Mutations in an antibody Fv against DnaA

The target is the chromosomal replication initiation ATPase DnaA from Sphingopyxis: MIPTWYTPPPYIAITDRELVAHIARVHSMTAADLIGPAKHRAVCIVRWRAMKALRDKGRSLSSIARTFNRDHSSVSYALRRAG

The starting Fv, numbered sequentially along each chain, is: VH: QVQLPESGPRLVKPSETLSLTCSVSGESISIFNKDWTWIRQHPGKGLEWIGNIDHDGYPTYSPSLKTRLTISIDTSKNQFYLRLNSATAADTAVYYCARDSEIITDDGALTGGLDVWGQGTTVTVSS VL: DIVMTQSPLSLPVTPGEPASISCRSSQSLQASDGVSFLDWYLQKPGQSPQLLIYLASNRASGVPDRFSGSGSGTYFTLKISRVEAEDVGVYYCMQAKSTRYTFGQGTKVEIK

The two are predicted to dock like this:
């Protein structure tokens, strides 16, 4: 189920990085804010939503971890929190 | 039953490219919750993870081999590949392919281990 | 990369007795909710490795219940409650916390 705050771009026409940037922009943030090391709750929540969006796009843990420069444990935890 | 036979030349000359194929049978390689993995084992030594690739063709490489290594996938043939350029004697090993499966839970996903392995193929790099 | 260190490297065993292998990691393998990303594999003589334990303590399909895994964070143990002759081979721990996996150096289990 796609949240009302999320307008998905076509999968074929957009990269994973562009999708992350789109979600960041919807929340008045940048892709760099989401990929970077910030641990503020507001940034973490949006980062988890961006990871979930990639998961819903059909990406593996390894693929999402690559995009966010994070490890499997962090992505696995984020997906459990975003649900 | 899923099987992952490896194939390719058993003898490679120094400076040449080591090329291997993993043929996946018993399931489609186009499964989003699996990563397709290469592992090697030098004579008398332990296991070394080399890298993997997902069904969309995005690889992750071991840093020690990254400059010489290419992993690729052909979903129409249900195969994935290893190319290691500029082979040396140090690349002599048994090469395995393996399936890295996720566990999908109500809450999300977890790693489920390298649950299916090929039989391994010995590659010797020698004059 | 995460360094995995096994002990002992060689383990002679008597059939019917328990055995224990330890594995330490250079950094925590534990997620914020307590899940540890540690696997155990067995390579029997002349065979490919096979998965025994995933996520520190879960037995893979078809693995006998005499095998158990425990531990969290940086220290993990594989136990065989009653060793059988078919259990000989080299045991490896592996971390799956990172996207770049690393194995321990292996523990050779053999009948004395």
């Amino acid at each position: 189920m796609i949240p009302t705050w999320y307008t998905p771009p076509p999968y074929i026409a957009i990269t994973d990085r562009e999708l992350v940037a789109h979600i960041a922009r919807v929340h008045s943030m940048t892709a760099a804010d989401l990929i970077g090391p910030a641990k503020h709750r507001a940034v973490c929540i949006v980062r988890w939503r961006a990871m979930k969006a990639l998961r819903d796009k059909g990406r593996s843990l390894s693929s999402i971890a690559r995009t966010f420069n994070r490890d499997h444990s962090s992505v696995s935890y984020a997906l459990r929190r975003a649900g | 039953q899923v099987q992952l036979p490896e194939s390719g030349p058993r003898l490679v000359k120094p400076s040449e490219t080591l090329s291997l194929t993993c043929s996946v049978s018993g399931e489609s390689i186009s499964i989003f919750n699996k990563d397709w993995t290469w592992i090697r084992q030098h004579p008398g030594k332990g296991l070394e993870w080399i890298g993997n690739i997902d069904h969309d063709g995005y690889p992750t490489y071991s840093p020690s081999l990254k400059t010489r290594l290419t992993i690729s996938i052909d979903t129409s043939k249900n195969q994935f590949y290893l190319r290691l350029n500029s082979a040396t004697a140090a690349d002599t090993a048994v090469y395995y392919c393996a399936r890295d499966s996720e566990i999908i839970t109500d809450d999300g996903a977890l790693t489920g281990g390298l649950d299916v392995w090929g039989q391994g193929t010995t590659v010797t790099v020698s004059s | 990369d995460i360094v995995m260190t096994q002990s002992p490297l060689s383990l002679p065993v008597t059939p019917g007795e328990p055995a224990s292998i330890s594995c330490r990691s250079s950094q925590s393998l534990q997620a914020s909710d307590g899940v540890s990303f540690l696997d155990w594999y067995l390579q029997k003589p002349g065979q490919s490795p096979q998965l025994l334990i995933y996520l520190a303590s879960n037995r893979a399909s078809g693995v006998p219940d005499r095998f158990s895994g425990s531990g969290s964070g940086t220290y993990f143990t594989l136990k065989i409650s009653r060793v059988e002759a078919e259990d000989v081979g080299v045991y490896y721990c592996m971390q799956a916390k990172s996207t770049r996996y690393t194995f321990g150096q292996g523990t050779k289990v053999e009948i004395k």

All structures and changes in binding described here are computer predictions, not laboratory measurements.

1. Q: With the starting Fv as the baseline, what does heavy N52→M / heavy D107→Y / light K97→R / light S98→I do?
A: The predicted effect is strongly negative. In the baseline, light K97 forms a salt bridge with target D71, and both it and light S98 make backbone hydrogen bonds to target H72; the two heavy residues only graze the target. The mutant cannot be placed reliably, and this result alone singles out no mutation.

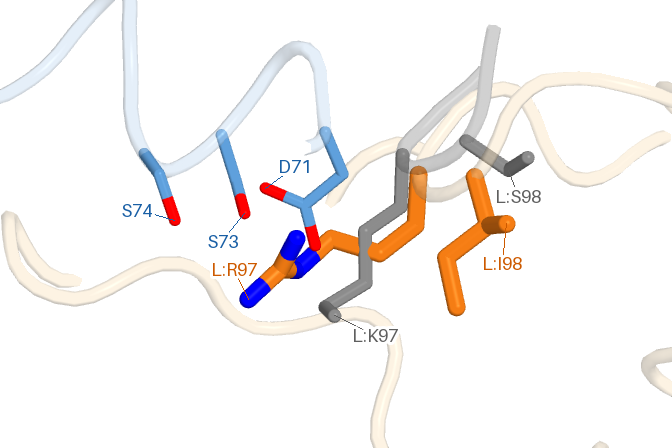
Light K97→R / light S98→I overlaid on the baseline pose, with old side chains gray, new ones orange and target D71, S73 and S74 blue. The close-ups each come from a single predicted structure, whose polar contacts are dashed; the text follows the consensus of the predictions, so the two can differ.

2. Q: What about light K97→R alone?
A: The modelled interface deteriorates sharply, leaving no dependable pose. Arginine keeps the positive charge, so charge is evidently not enough. Its broader guanidinium group may be unable to pair with target D71 while the backbone stays bonded to target H72.

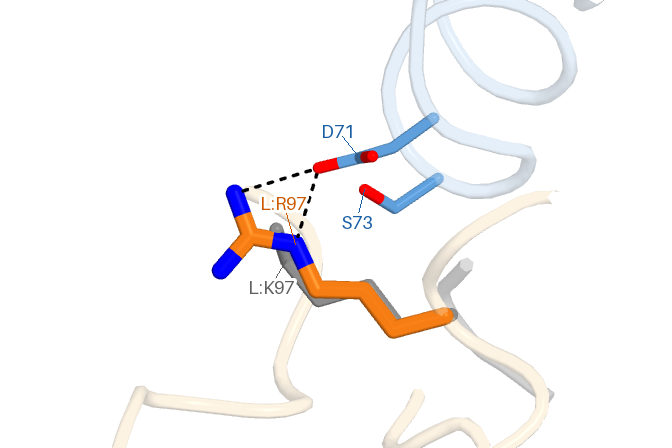
Light K97→R with target D71 and S73.

3. Q: How does heavy Y58→V / heavy D107→Y / light K97→R / light S98→G fare?
A: The predicted effect is again strongly negative. Heavy Y58 makes a backbone hydrogen bond to target R66 in the baseline, but the mutant's contacts are too uncertain to compare. Light K97→R could account for the loss by itself, so little can be said about the other mutations.

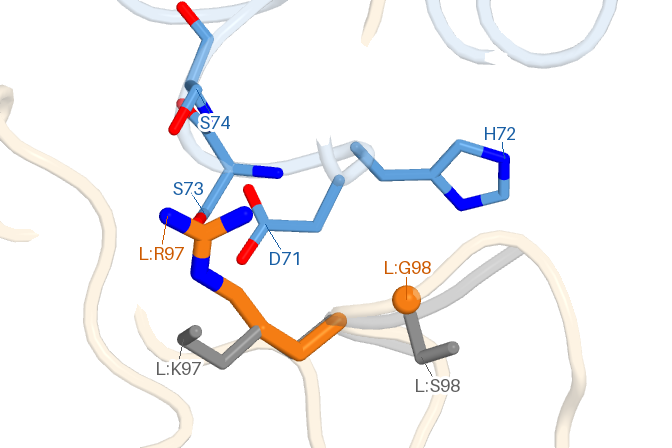
Light K97→R / light S98→G overlaid on the baseline pose, with target D71, H72, S73 and S74.

4. Q: What follows from heavy Y58→E / heavy E102→W / light A31→S / light D33→L?
A: The modelled interface deteriorates greatly, and the starting Fv remains the baseline. Two acids that pair with arginines become hydrophobic: heavy E102, facing target R55, and light D33, facing target R80. Losing those salt bridges is a plausible cause, though no mutation is isolated and no trustworthy pose emerges.

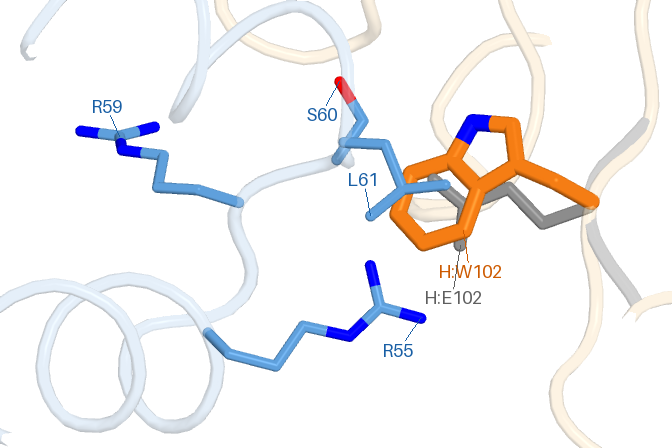
Heavy E102→W overlaid on the baseline pose, with target R55, R59, S60 and L61.

5. Q: What does light A31→D do?
A: The predicted effect is positive, and this mutant becomes the baseline. Like alanine, the aspartate in CDR-L1 rests against target S73, but it adds a salt bridge to target R80. Light D33 also packs against that arginine, and light T99 against target H72. A polar side chain seems to suit this basic patch.

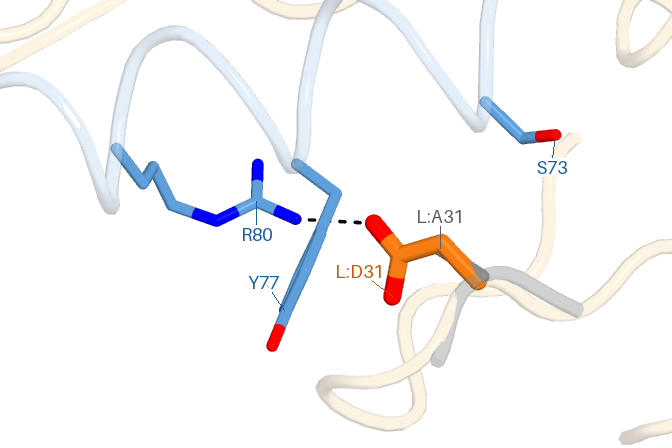
Light A31→D with target S73, Y77 and R80.

6. Q: How does heavy A109→V fare?
A: The predicted effect is neutral, so alanine stays. The larger CDR-H3 side chain trades contact with target L61 for target R55 and L79, keeping its backbone hydrogen bond to target S76. Heavy E102 and light D33 lose some packing, so gains and losses may cancel.

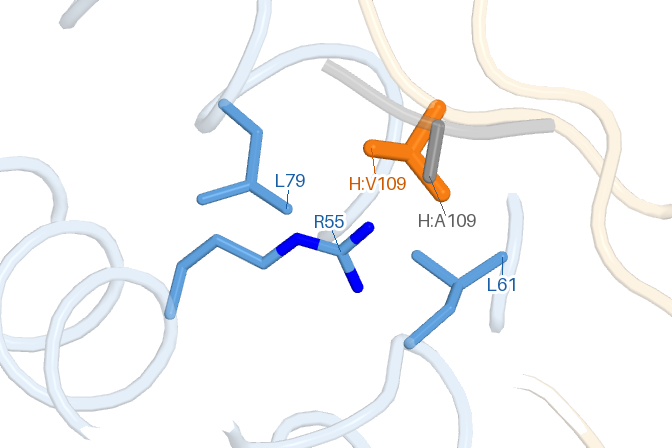
Heavy A109→V with target R55, L61 and L79.

7. Q: What follows from heavy F32→P / heavy I104→T / heavy G112→K / light S32→P?
A: The modelled interface improves greatly, and all four mutations enter the baseline. Heavy K112 lies against target L61, where glycine had no lasting contact, and heavy L110 joins it as heavy E102 and A109 give up their packing there. Heavy P32 loses the phenylalanine's contact with target G58, heavy T104 makes no stable contact, and light P32 meets target Y77 as serine did. Lysine's long aliphatic stem may help cover the target leucine, but altered loop shapes could also matter, and the credit belongs to the set.

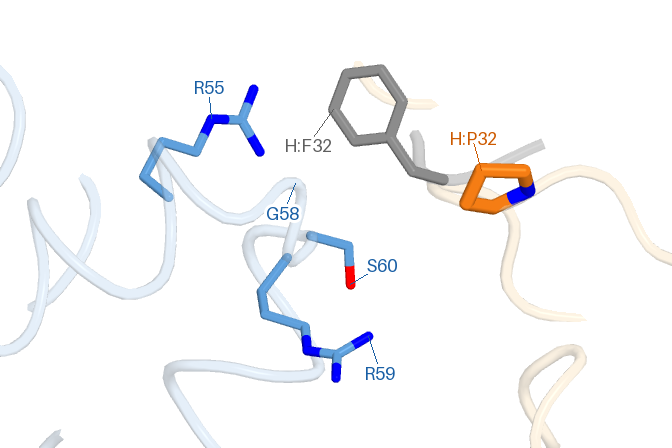
Heavy F32→P with target R55, G58, R59 and S60.

8. Q: What does heavy Y58→K do?
A: The modelled interface holds about level, and tyrosine is retained. Its ring lies against target R66, whereas lysine only brushes target D16 and R66. Heavy D35, N52 and T60 gain polar contacts with that arginine, which may compensate.

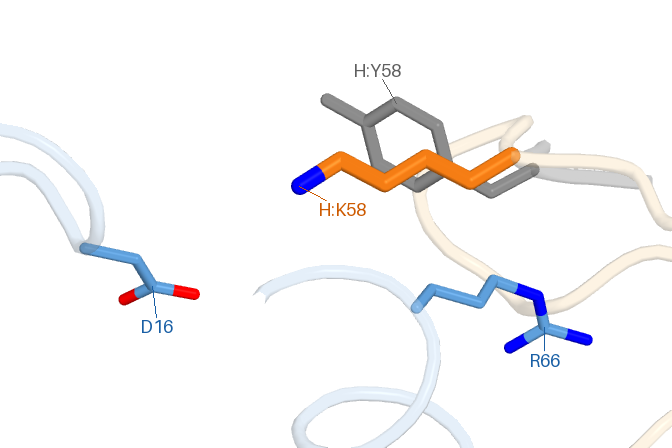
Heavy Y58→K with target D16 and R66.

9. Q: What about heavy N33→E?
A: There is little predicted effect, and the baseline stands. This CDR-H1 position loses most of its contact with target S60, and the new acid finds no salt bridge. Light K97 loses its bonds to target D71 and H72, perhaps offset by new packing elsewhere on target L61, H72 and R80.

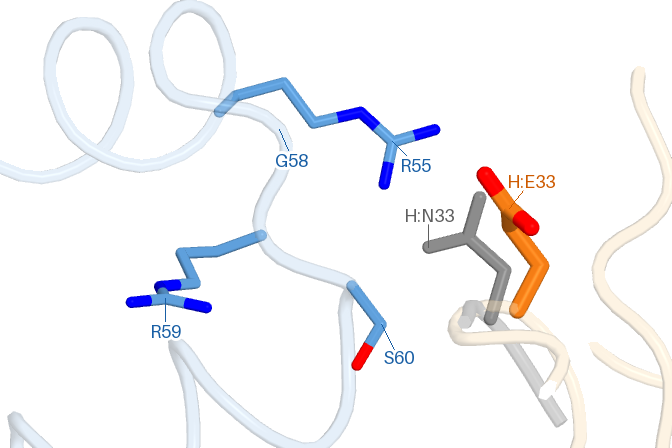
Heavy N33→E with target R55, G58, R59 and S60.

10. Q: How does the reversion light P32→S fare?
A: The predicted effect is neutral, and proline stays. Either residue sits against target Y77. This suggests that the gain in mutant 7 comes mainly from one or more of its heavy-chain mutations.

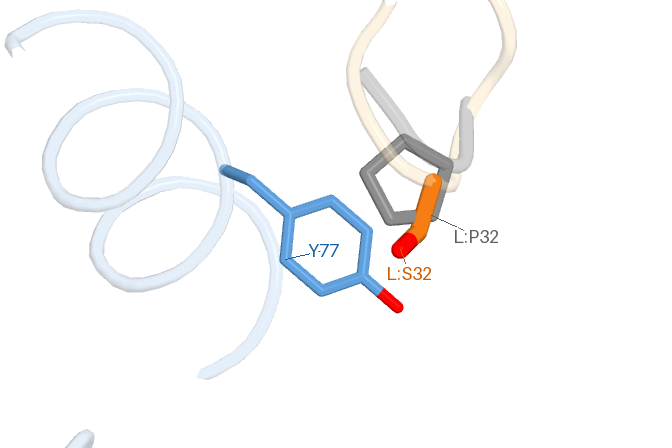
Light P32→S with target Y77.

11. Q: What does light F37→Q do?
A: The modelled interface deteriorates, so the mutation is dropped. Phenylalanine spans target S73 and S76, while glutamine reaches only the first. Light K97 also loses bonds, but mutant 9 tolerates the same shifts, which points to the missing flat ring as the likelier cause.

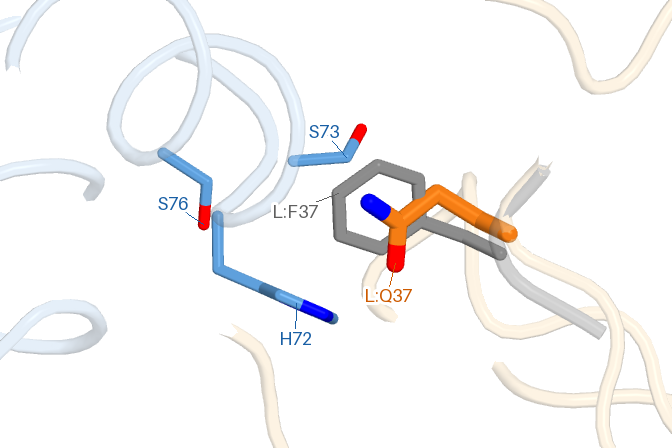
Light F37→Q with target H72, S73 and S76.

12. Q: What follows from light D33→N?
A: The predicted effect is negligible, and aspartate is kept. The neutral amide preserves packing against target Y77 but gives up salt bridges to target R80 and R81. The charge may be dispensable because light D31 still pairs with target R80, to which heavy D107 adds a backbone hydrogen bond.

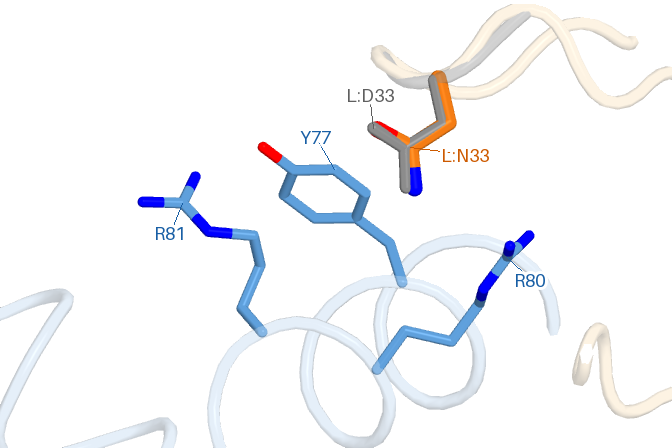
Light D33→N with target Y77, R80 and R81.

13. Q: How does heavy E102→M fare?
A: The predicted effect is strongly negative, and glutamate stays. Its carboxylate forms a salt bridge with target R55 and a hydrogen bond to the backbone of target L61. Methionine touches that leucine but can make neither bond, and heavy L110 loses its hold on target L61 and S76. The acid probably anchors CDR-H3, which also fits the result with tryptophan in mutant 4.

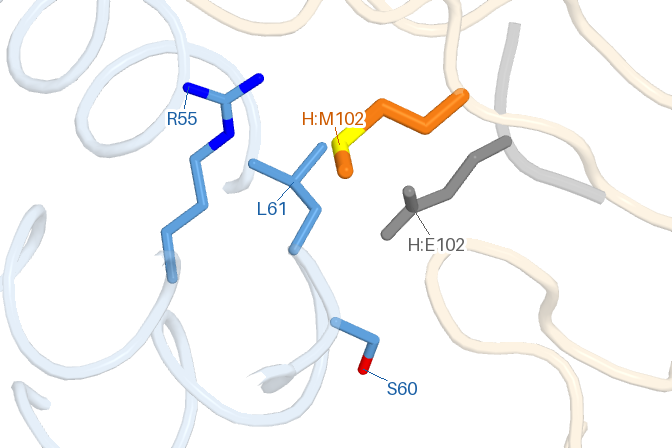
Heavy E102→M with target R55, S60 and L61.

14. Q: What about light A96→V?
A: The modelled interface improves, and valine joins the baseline. A marginal contact with target H72 becomes a backbone hydrogen bond. The branched side chain may steady CDR-L3, but it makes no target contact itself, so the contacts do not fully explain the gain.

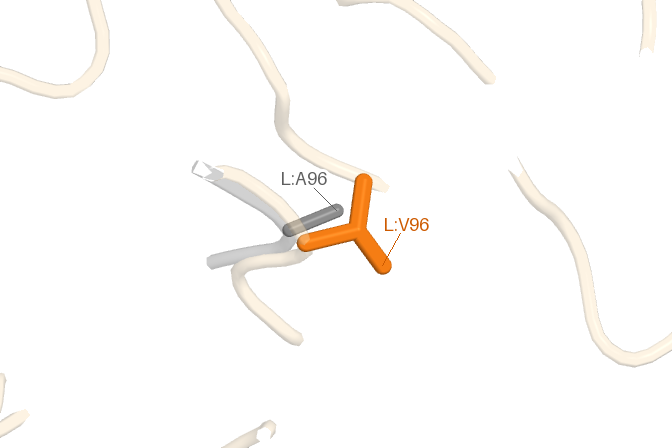
Light A96→V, with no target residue near enough to show.

15. Q: What does light D31→T do?
A: The predicted effect is neutral, so aspartate remains. Threonine lies against target S73 and Y77 and loses the salt bridge to target R80, which pairs with heavy D107 instead. That substitute pairing may explain why threonine matches aspartate although alanine falls short in the earlier background.

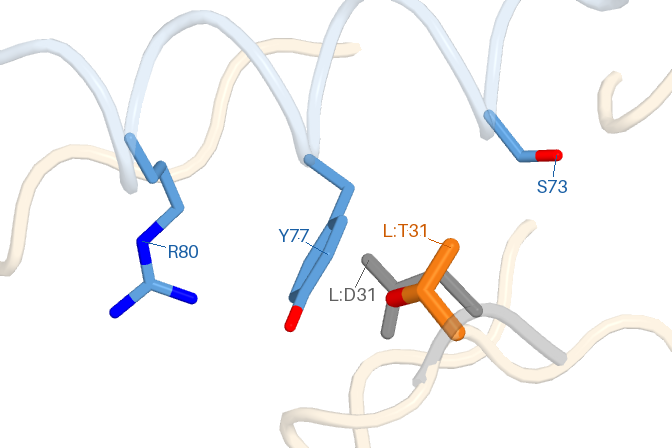
Light D31→T with target S73, Y77 and R80.

16. Q: How does light S98→G fare?
A: The modelled interface is about as good as before, and serine is kept. The hydrogen bond to target H72 uses the backbone, so glycine makes it too. Light V96 loses its own bond to that histidine at no evident cost, suggesting that valine's benefit lies elsewhere.

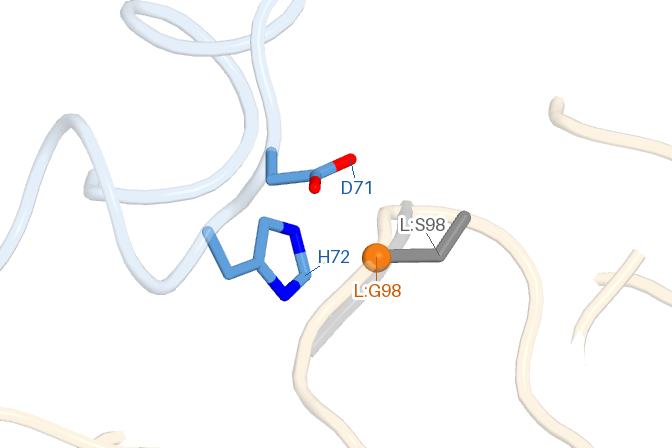
Light S98→G with target D71 and H72.

17. Q: What follows from light Y101→H?
A: There is no clear predicted effect, and the baseline stands. The smaller ring keeps little of tyrosine's contact with target H72, and light V96 and S98 lose their hydrogen bonds to it. The contacts do not explain why this is tolerated.

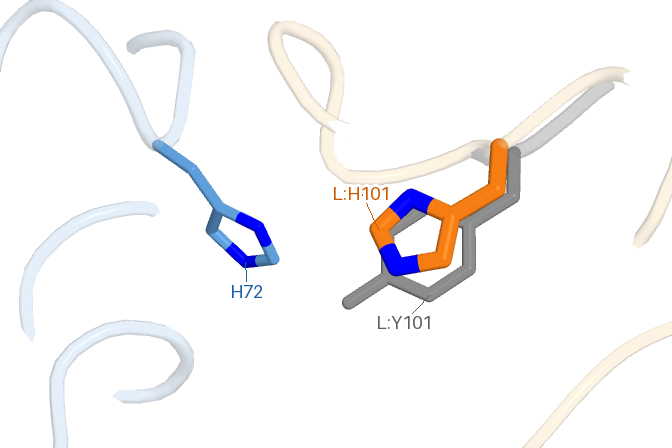
Light Y101→H with target H72.

The best design overall is mutant 14, which carries heavy F32→P / heavy I104→T / heavy G112→K / light A31→D / light S32→P / light A96→V. Its interface is modelled with confidence and improves greatly on the start. Its sequence is: VH: QVQLPESGPRLVKPSETLSLTCSVSGESISIPNKDWTWIRQHPGKGLEWIGNIDHDGYPTYSPSLKTRLTISIDTSKNQFYLRLNSATAADTAVYYCARDSEITTDDGALTKGLDVWGQGTTVTVSS VL: DIVMTQSPLSLPVTPGEPASISCRSSQSLQDPDGVSFLDWYLQKPGQSPQLLIYLASNRASGVPDRFSGSGSGTYFTLKISRVEAEDVGVYYCMQVKSTRYTFGQGTKVEIK

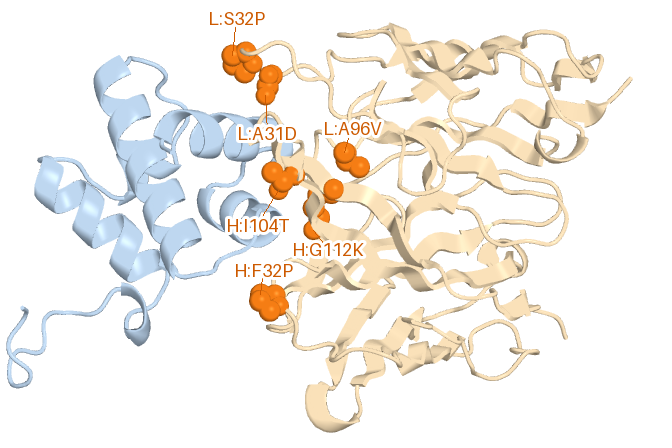
The final complex, with the target pale blue, the Fv pale orange and side chains that differ from the start as orange spheres.

The predictions favor a binder that meets this target's arginines with acids and covers target L61. Heavy E102, bonded to target R55 and the target L61 backbone, is the clearest requirement among the acids. Heavy D54 and D56 pair with target R66 and R59, though neither is tested by mutation. Long side chains at heavy 110 and 112 cover the leucine, with heavy K112 supported only as part of a group.

On the light chain, the predictions favor lysine at 97 opposite target D71, an aromatic ring at 37 across target S73 and S76, and valine at 96. Near target Y77 and R80 they favor small polar residues at light 31 and 33, where either acid can be given up while the other remains. Light 32, 98 and 101 each tolerate some change. The mutations to avoid are a hydrophobic residue at heavy 102, glutamine at light 37 and the seemingly conservative arginine at light 97.